# Substitutions in a Nanobody Facing a Basic Helix of an Iron-Transport ATPase

## The site and the starting binder

One glutamate stands apart at this site: it is the only contacted target residue that lies in a loop, while all the others lie in helices. The target is the ATP-binding protein of an iron complex transport system from Robiginitalea, and the binder is a nanobody of 113 residues. Structures and outcomes alike are computed here, not measured.

Target sequence: MNSKDQIPAPHPQDNILLNATKLRIGYSKPELELGPRQGLDFELQSGSLTAIIGINGVGKSTLLRTLAGLQPALGGVVKILGNESDTLSARQQARQLSVVLTNPPASRNLSVRDLIALGRHPYTNWLGQLSALDEQCIADALKLTALESLAQHPCHSLSDGQLQRVLIARALAQQTPLVLLDEPTSHLDLHHKVRILKLLRDISRQPGKAVVFTTHEIDLALQLCTHMLVLFPDNYAFGTPQELIKSKVLESLFPSDSVTFDTVLQRFNIS

Starting binder sequence: DVQLVESGGGLVQPGGSLRLSCAASESISSGDIMAWYRQGPGEQRELVAVIFGGGYGIYADSVKGRFTISRDNAKNMVYLLMSNLRPEDTAVYYCNRFGGGPWGQGTQVTVSS

Structure prediction before any mutation:
Amino acid sequence: MNSKDQIPAPHPQDNILLNATKLRIGYSKPELELGPRQGLDFELQSGSLTAIIGINGVGKSTLLRTLAGLQPALGGVVKILGNESDTLSARQQARQLSVVLTNPPASRNLSVRDLIALGRHPYTNWLGQLSALDEQCIADALKLTALESLAQHPCHSLSDGQLQRVLIARALAQQTPLVLLDEPTSHLDLHHKVRILKLLRDISRQPGKAVVFTTHEIDLALQLCTHMLVLFPDNYAFGTPQELIKSKVLESLFPSDSVTFDTVLQRFNIS
Amino acid sequence: DVQLVESGGGLVQPGGSLRLSCAASESISSGDIMAWYRQGPGEQRELVAVIFGGGYGIYADSVKGRFTISRDNAKNMVYLLMSNLRPEDTAVYYCNRFGGGPWGQGTQVTVSS
């Protein structure tokens, strides 16, 4: 943007939706620290689609839950829109981030529309009534996830891929700047996986949104995401796919001579 | 209304290779997700491979490691490189946007055993 012809964009904290500083993750009982002992430092910007990748058990889901405020950090600070996340009430946090976990909801007897409507809970008044704005948010979420024709169906009648879209739609109805998803395409067939990936990409491109998800699929992160956070047992890397390719950090996930990274095709070759 | 024309099919021996082409009548945007489908005799059309605008390809399990989808947005082209072909790959192959619109005539691939 040529600054002599336009007013400068708002200051950087309008674009930074989450900041993590020296963030240490793990468990206190029994004590188990995961990832780098020095903690993680990174930022999530508006318009980003970030994959958290690493081997199973390295702490991907633990990091995601810690960012979401569902699990306490062992140290460091998470700020959401400039506010320390541990100072937020549950209602305040639910207006700033939404989470899609691997576990299905407790009740599948709700209609699709009614399950999505639960995403408006942080905004309902003391009477519990849905406003006209709440109804519009529910309708928009149905439309974005292509669930309009299923809106009156009970959730138990859905395939796993359809239910995953309903859970994402509930998160969308929350209208939060941050959307965090734990293995959102795991165990889905090709058709449903593509629908979910398209949806995550499209959400991340909305103004004021950042999407973060865990995955073990390195090629997905390299070719679809704007950023990657790679967890190792004792270290991490954060950056764009191109930055991480240039640093050769991705080759350390496969230390065998039989696996190489092709920088031209941006994929791993097995020899 | 985007029209898609498939070509490059033919008769090939098991283990052989073919490259299918799909020409679009209008620009294929980077936001479009393009796909190859196939339909064997008496079977329903099935999704084979998908490619996102940035080049990320995803494959059905039956073709992983043997097929490579690619795209050239400047030429409005989508390709499917098929290697190590098997008799069960015999089908009419169709190109479309993921989620589909009108189908073209497709291109026949026949792998003789």

Residues are numbered sequentially along each chain, not by an antibody scheme. The glutamate is target Glu217. Beside it, one helix offers target Leu190, His191, Lys193, Val194, Arg195, Leu197, Lys198, Arg201 and Arg205, a mostly basic surface with greasy patches. Another offers Asp219, Leu220, Gln223 and Leu224.

In the starting model, binder Phe52 and Tyr56 (CDR2) and Phe98 (CDR3) supply aromatic contacts. Binder Ile33 (CDR1), Leu47 (framework), Val50 and Ile58 (both CDR2) add aliphatic ones, and the backbone of binder Gly31 (CDR1) hydrogen-bonds to target Arg201. Each mutant below is compared with the running best, which at first is this starting binder.

## 1. Gly55 to Phe

The substitution is in CDR2, where binder Gly55 makes only slight contact with target Gln223. Taken on its own, Gly55 to Phe appears to be binding-neutral in the prediction, and the running best stays as it is. Phe55 adds marginal contacts with target Leu265 and Gln266. Neighboring binder Tyr56 gains Leu222 and Gln266 but loses its hydrogen bond to Glu217 and its contact with Leu220. These gains and losses may offset one another.

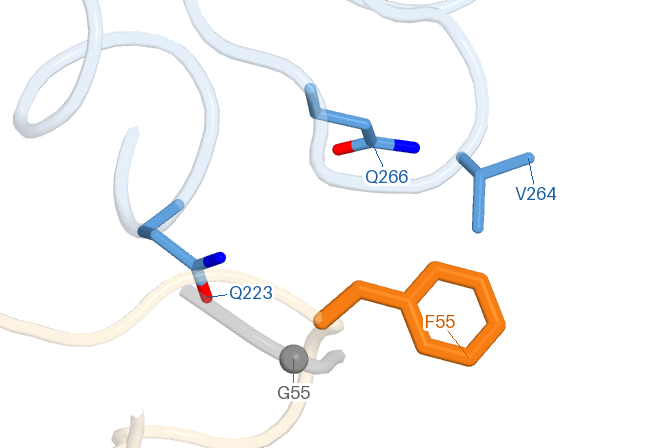
Close-up of Gly55 to Phe with target residues Gln223, Val264 and Gln266; the old side chain is gray, the new one orange and the target's residues blue. Dashes in these pictures mark polar contacts in a single prediction; the text goes by what most predictions agree on, which may be fewer bonds.

## 2. Gly31 to Ser

Binder Gly31, in CDR1, has no side chain to offer; its backbone hydrogen-bonds to target Arg201. Model output for Gly31 to Ser: improved predicted binding to the target. The mutant becomes the running best. Ser31 keeps the backbone bond and adds a hydrogen bond to target Arg205. A small polar side chain probably suits this basic end of the helix.

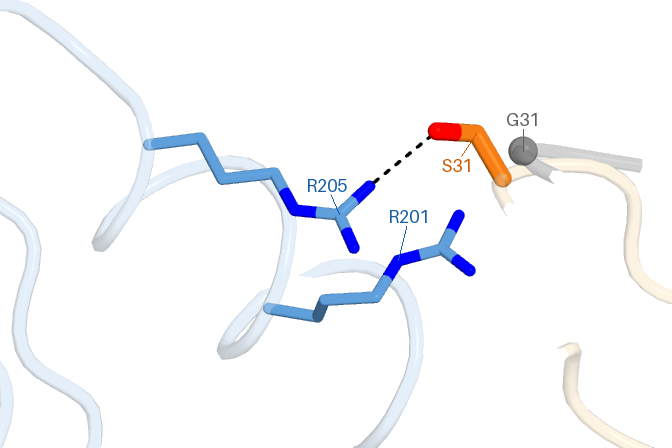
Close-up of Gly31 to Ser with target residues Arg201 and Arg205.

## 3. Gly54 to Ala and Tyr56 to Trp

Both substitutions fall in CDR2. Binder Gly54 only grazes target Gln223, whereas binder Tyr56 hydrogen-bonds to Glu217 and contacts Asp219, Leu220 and Gln223. It is through this pair that the binder is modified, and its predicted affinity for the target falls steeply. The running best is retained. The model finds no placement it trusts, so there are no new contacts to read. Trp lacks the tyrosine hydroxyl, which may matter beside Glu217, but the pair does not show which substitution does the harm.

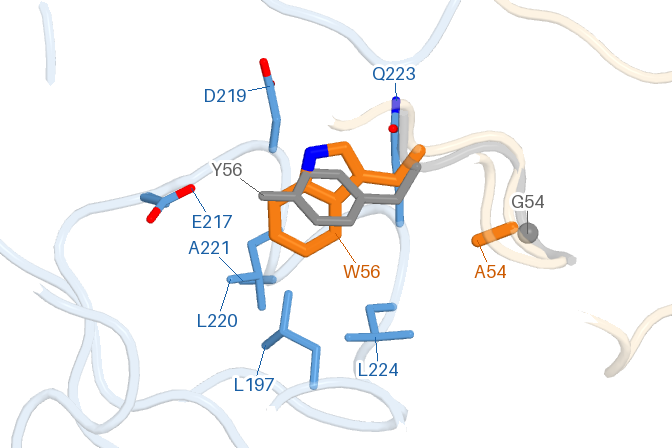
Close-up of Tyr56 to Trp and Gly54 to Ala, the mutant laid onto the earlier design's pose, with target residues including Glu217, Asp219, Leu220 and Gln223.

## 4. Ile33 to Trp

In the running best, binder Ile33 in CDR1 lies against target Lys198 and Arg201. Taken on its own, Ile33 to Trp appears to strongly disfavor binding in the prediction, so the mutant is set aside. No reliable arrangement of the complex emerges. Trp is much larger than Ile, and the likeliest reason is that the space here cannot absorb the extra bulk.

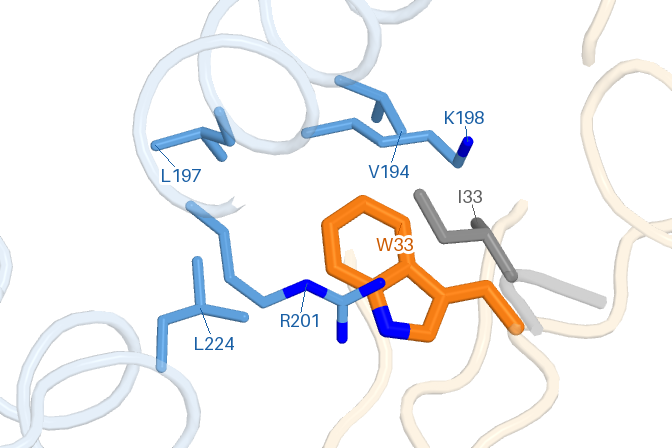
Close-up of Ile33 to Trp with target residues Val194, Leu197, Lys198, Arg201 and Leu224.

## 5. Tyr59 to Met

Binder Tyr59 sits at the end of CDR2 and touches target Leu190 only lightly. Model output for Tyr59 to Met: impaired predicted binding to the target, by a plain margin. The running best is unchanged. Met59 keeps the same light touch, but the whole pose shifts. Binder Ser31 loses its hydrogen bonds to Arg201 and Arg205. Binder Phe52 exchanges Val194 for Leu220 and Gln223, and Tyr56 gains a hydrogen bond to Asp219. The lost CDR1 bonds may account for the decline, though the contacts do not explain why the pose moves.

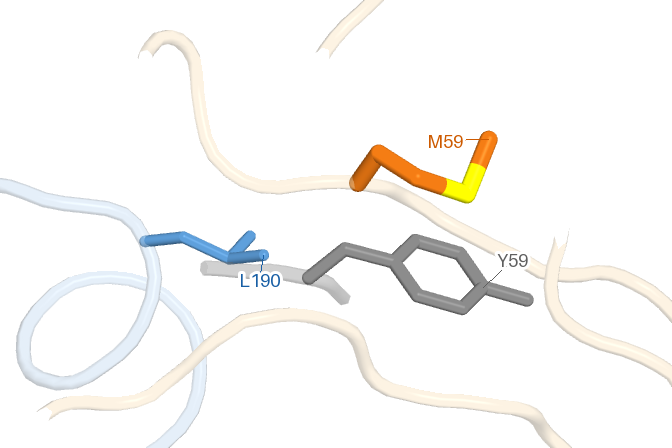
Close-up of Tyr59 to Met with target residue Leu190.

## 6. Gly55 to Tyr and Ile58 to Tyr

This mutant places two tyrosines in CDR2. Binder Gly55 brushes target Gln223, and binder Ile58 rests on target Leu190. It is through these two substitutions that the binder is modified, and its predicted affinity for the target drops by a large margin. The earlier binder remains the running best. With no dependable pose, neither Tyr55 nor Tyr58 can be assigned contacts. Two bulky side chains arriving together may crowd the loop, but their effects cannot be separated.

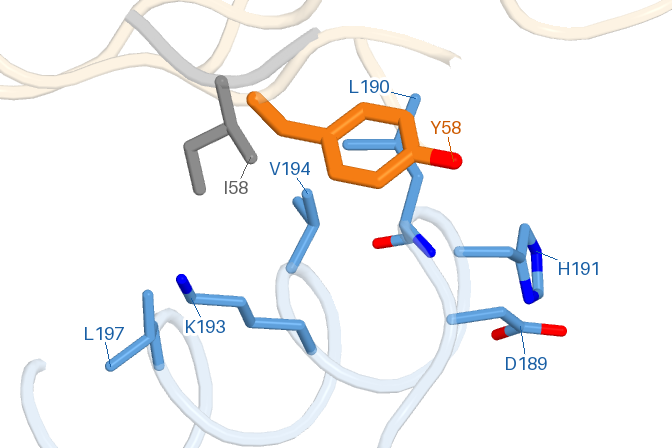
Close-up of Ile58 to Tyr, the mutant laid onto the earlier design's pose, with target residues including Leu190, His191, Lys193 and Val194.

## 7. Phe52 to Asp

Binder Phe52, in CDR2, lies against target Val194, Leu197, Lys198 and Leu224. Taken on its own, Phe52 to Asp appears to disfavor binding heavily in the prediction, and the running best stands. The model no longer commits to a binding mode. Asp is small and charged, a probable mismatch for the three aliphatic side chains that Phe52 covers, even with Lys198 nearby.

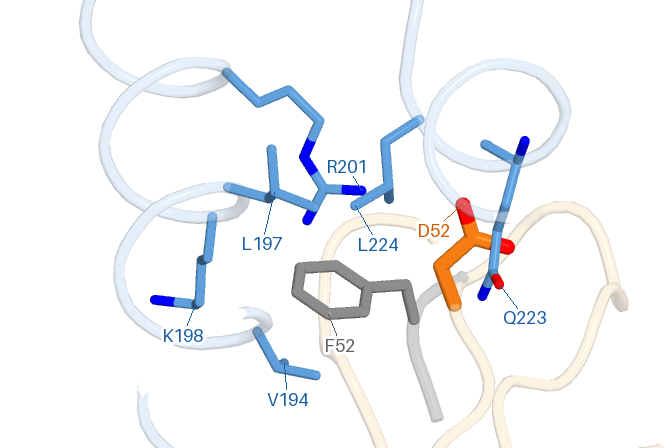
Close-up of Phe52 to Asp with target residues including Val194, Leu197, Lys198 and Leu224.

## 8. Gly54 to Asn and Phe98 to Glu

One substitution is in CDR2 and the other in CDR3. Binder Gly54 makes marginal contact with target Gln223; binder Phe98 packs against target His191, Val194 and Arg195. Model output for the pair: severely impaired predicted binding to the target. The mutant is not carried forward. No interface can be read with confidence. Replacing a large hydrophobic ring with a charged chain probably costs packing, but Gly54 to Asn may contribute as well.

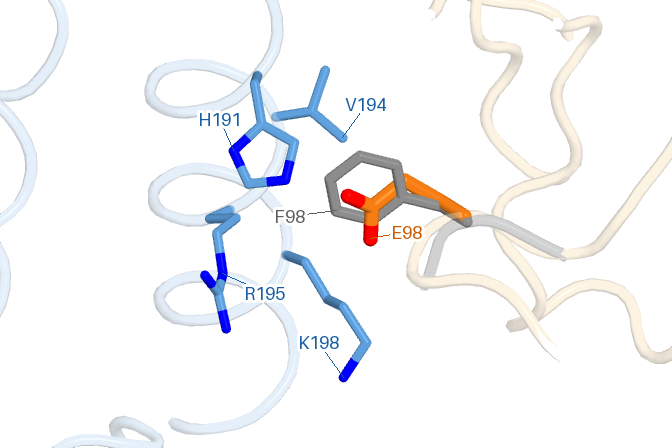
Close-up of Phe98 to Glu, the mutant laid onto the earlier design's pose, with target residues His191, Val194, Arg195 and Lys198.

## 9. Tyr56 to Glu

Here binder Tyr56, in CDR2, changes alone. It hydrogen-bonds to target Glu217 and contacts Asp219, Leu220 and Gln223. It is through Tyr56 to Glu that the binder is modified, and its predicted affinity for the target falls far. The running best holds its place. The modelled complex is too uncertain to show what Glu56 would touch. A negative charge near target Glu217 and Asp219 is likely to be repelled.

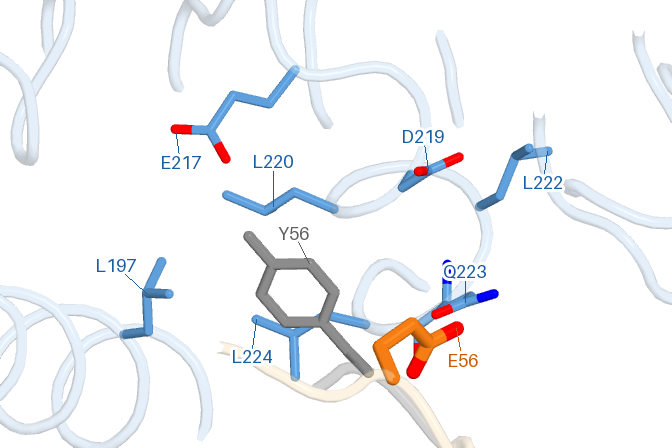
Close-up of Tyr56 to Glu, the mutant laid onto the earlier design's pose, with target residues including Glu217, Asp219, Leu220 and Gln223.

## 10. Phe98 to His

Binder Phe98, in CDR3, covers target His191, Val194 and Arg195. Taken on its own, Phe98 to His appears to disfavor binding by a wide margin in the prediction, so the running best does not change. Again there is no pose worth interpreting. His keeps an aromatic ring, but a smaller and more polar one, which suggests that ring character alone is not enough here.

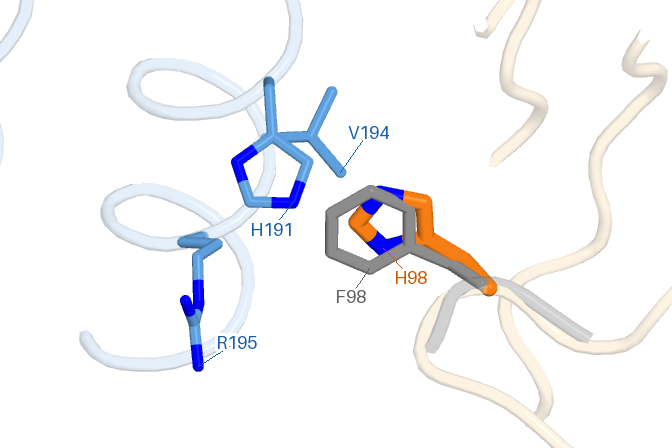
Close-up of Phe98 to His, the mutant laid onto the earlier design's pose, with target residues His191, Val194 and Arg195.

## 11. Ile33 to Phe

Binder Ile33, in CDR1, contacts target Lys198 and Arg201. Model output for Ile33 to Phe: greatly impaired predicted binding to the target. The mutant is dropped. Phe33 keeps both contacts and adds Val194, yet its neighbors pay. Binder Ser31 loses its hydrogen bond to Arg205, Tyr56 loses the one to Glu217, and Phe52 trades Val194 for Leu220. The larger ring probably displaces the side chains around it.

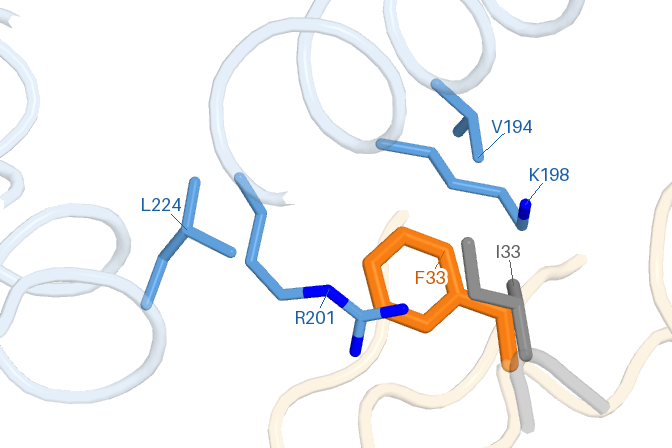
Close-up of Ile33 to Phe with target residues Val194, Lys198, Arg201 and Leu224.

## 12. Phe52 to Leu

Binder Phe52, in CDR2, still lies against target Val194, Leu197, Lys198 and Leu224. It is through Phe52 to Leu that the binder is modified, and its predicted affinity for the target falls sharply. The running best persists. The model offers no convincing pose. Leu is hydrophobic but smaller and not aromatic, so greasiness without the size of the ring seems insufficient.

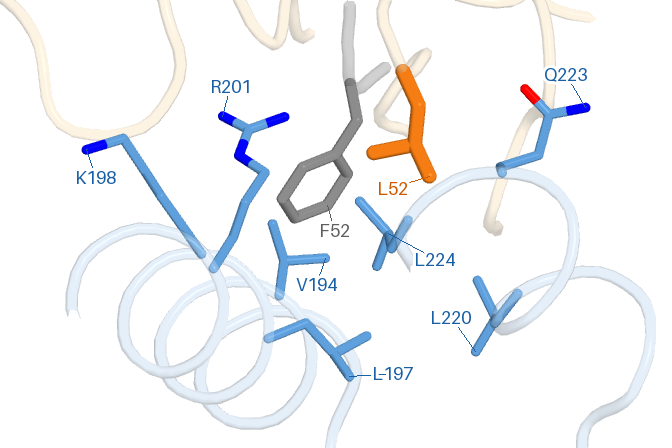
Close-up of Phe52 to Leu with target residues including Val194, Leu197, Lys198 and Leu224.

## 13. Gly55 to Val and Phe98 to Gln

Binder Gly55 in CDR2 only skims target Gln223, while binder Phe98 in CDR3 packs against target His191, Val194 and Arg195. Taken as a pair, the substitutions appear to disfavor binding strongly in the prediction. The running best is kept. The prediction yields no trustworthy contacts. Gln is polar and lacks the ring, a plausible source of the loss, though the share due to Val55 is unknown.

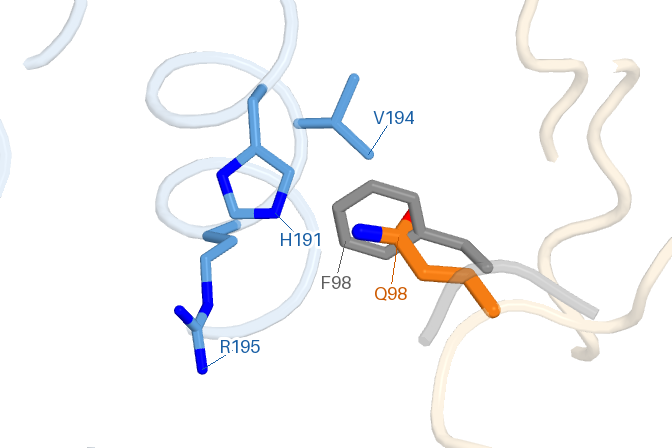
Close-up of Phe98 to Gln, the mutant laid onto the earlier design's pose, with target residues His191, Val194 and Arg195.

## 14. Ile58 to Asp

Binder Ile58, in CDR2, rests on target Leu190. Model output for Ile58 to Asp: greatly improved predicted binding to the target. This mutant becomes the running best. Asp58 still contacts Leu190 and forms a salt bridge with target Lys193, although it also sits near the like charge of Glu217. Binder Tyr56 gains a hydrogen bond to Lys193 and contact with Leu197, and Ile33 gains Val194. The new attraction to Lys193 probably outweighs the repulsion from Glu217.

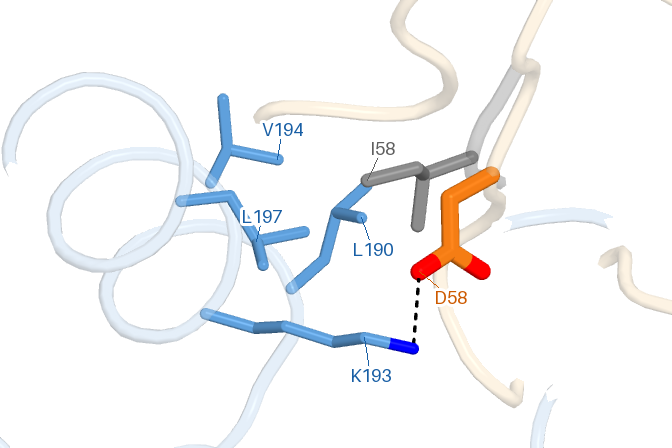
Close-up of Ile58 to Asp with target residues Leu190, Lys193, Val194 and Leu197.

## 15. Gly57 to Ala and Gly99 to Glu

Neither binder Gly57 in CDR2 nor binder Gly99 in CDR3 has a steady contact with the target. It is through this pair that the binder is modified, and its predicted affinity for the target rises plainly. The double mutant becomes the running best. Ala57 makes only a faint contact with target Gln223. Glu99 forms a salt bridge with target Arg195 and both hydrogen-bonds to and packs against His191. Opposite charges make Glu99 the likelier contributor, but the two substitutions are not tested apart.

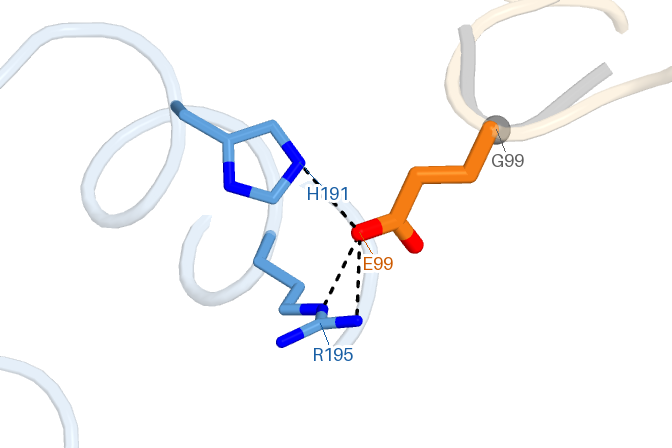
Close-up of Gly99 to Glu with target residues His191 and Arg195.

## 16. Tyr56 to Met

In the running best, binder Tyr56 of CDR2 hydrogen-bonds to target Lys193 and Glu217 and contacts Leu197, Asp219, Leu220 and Gln223. Taken on its own, Tyr56 to Met appears to disfavor binding in the prediction, and the running best remains. Met56 keeps only Leu220 and Gln223. It has no hydroxyl with which to replace the lost hydrogen bonds, a likely reason for the decline.

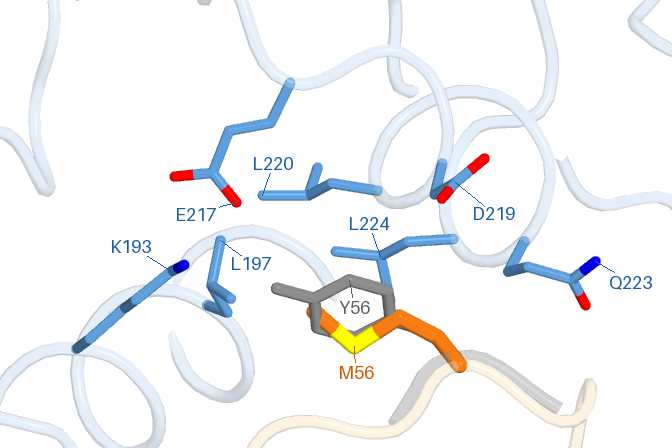
Close-up of Tyr56 to Met with target residues including Lys193, Glu217, Asp219, Leu220 and Gln223.

## 17. Phe52 to Leu, in the newer background

The substitution of the twelfth mutant returns, now alongside Asp58, Ala57 and Glu99. Binder Phe52 here contacts target Val194, Leu197 and Leu224. Model output for Phe52 to Leu: impaired predicted binding to the target, and the running best is not replaced. This time a pose can be read. Leu52 keeps only Leu224, while the backbone of binder Tyr56 gains a hydrogen bond to Gln223. The smaller side chain probably covers too little of the greasy patch.

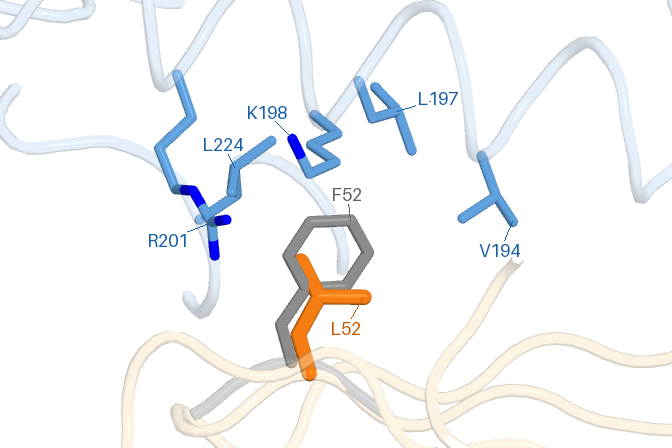
Close-up of Phe52 to Leu with target residues Val194, Leu197, Lys198, Arg201 and Leu224.

## The final binder

The overall best is the mutant of section 15, which carries Ser31, Ala57, Asp58 and Glu99. It is predicted to bind far better than the starting binder, through a confidently modelled interface.

Final binder sequence: DVQLVESGGGLVQPGGSLRLSCAASESISSSDIMAWYRQGPGEQRELVAVIFGGGYADYADSVKGRFTISRDNAKNMVYLLMSNLRPEDTAVYYCNRFEGGPWGQGTQVTVSS

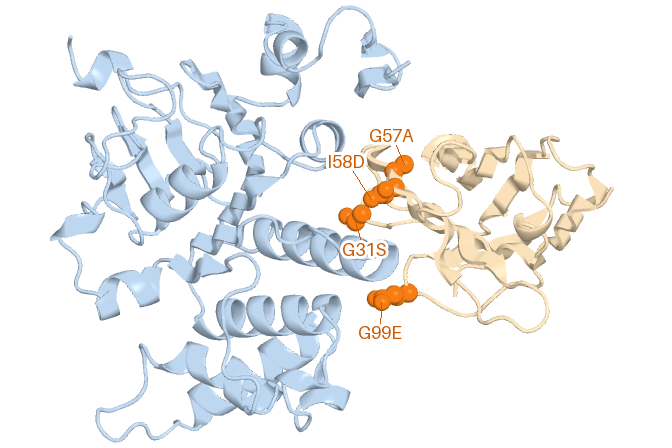
The whole final complex, with the target in pale blue, the binder in pale orange and the side chains that differ from the start as orange spheres.

## What this target wants from a binder

The predictions favor a greasy, largely aromatic core edged with acidic and polar groups. Binder position 52 calls for Phe: Asp and Leu both fare worse, Leu in two backgrounds. Position 98 also favors Phe against target His191, Val194 and Arg195; His fails alone, while Glu and Gln fail only in company. Position 56 favors Tyr, which combines a ring with hydrogen bonding; Glu and Met lose ground alone, and Trp does so beside a second change. Position 33 suits Ile better than the larger Phe or Trp.

Around that core, the basic helix rewards complementary chemistry. Asp58 meets target Lys193, Ser31 meets Arg205, and Glu99 probably helps at Arg195 and His191, though it arrives with Ala57. Acid is not welcome everywhere: it fails at position 56, near target Glu217 and Asp219, and at position 52, over the aliphatic patch.

Tyr59 is best kept, for reasons the contacts leave unclear. At position 55, Phe alone changes little, while Tyr and Val appear only in failing pairs. Position 54 is likewise unresolved. What the predictions advise against is trading the aromatic core for small or polar side chains, adding bulk at position 33, and placing negative charge beside the target's own acids without a basic partner in reach.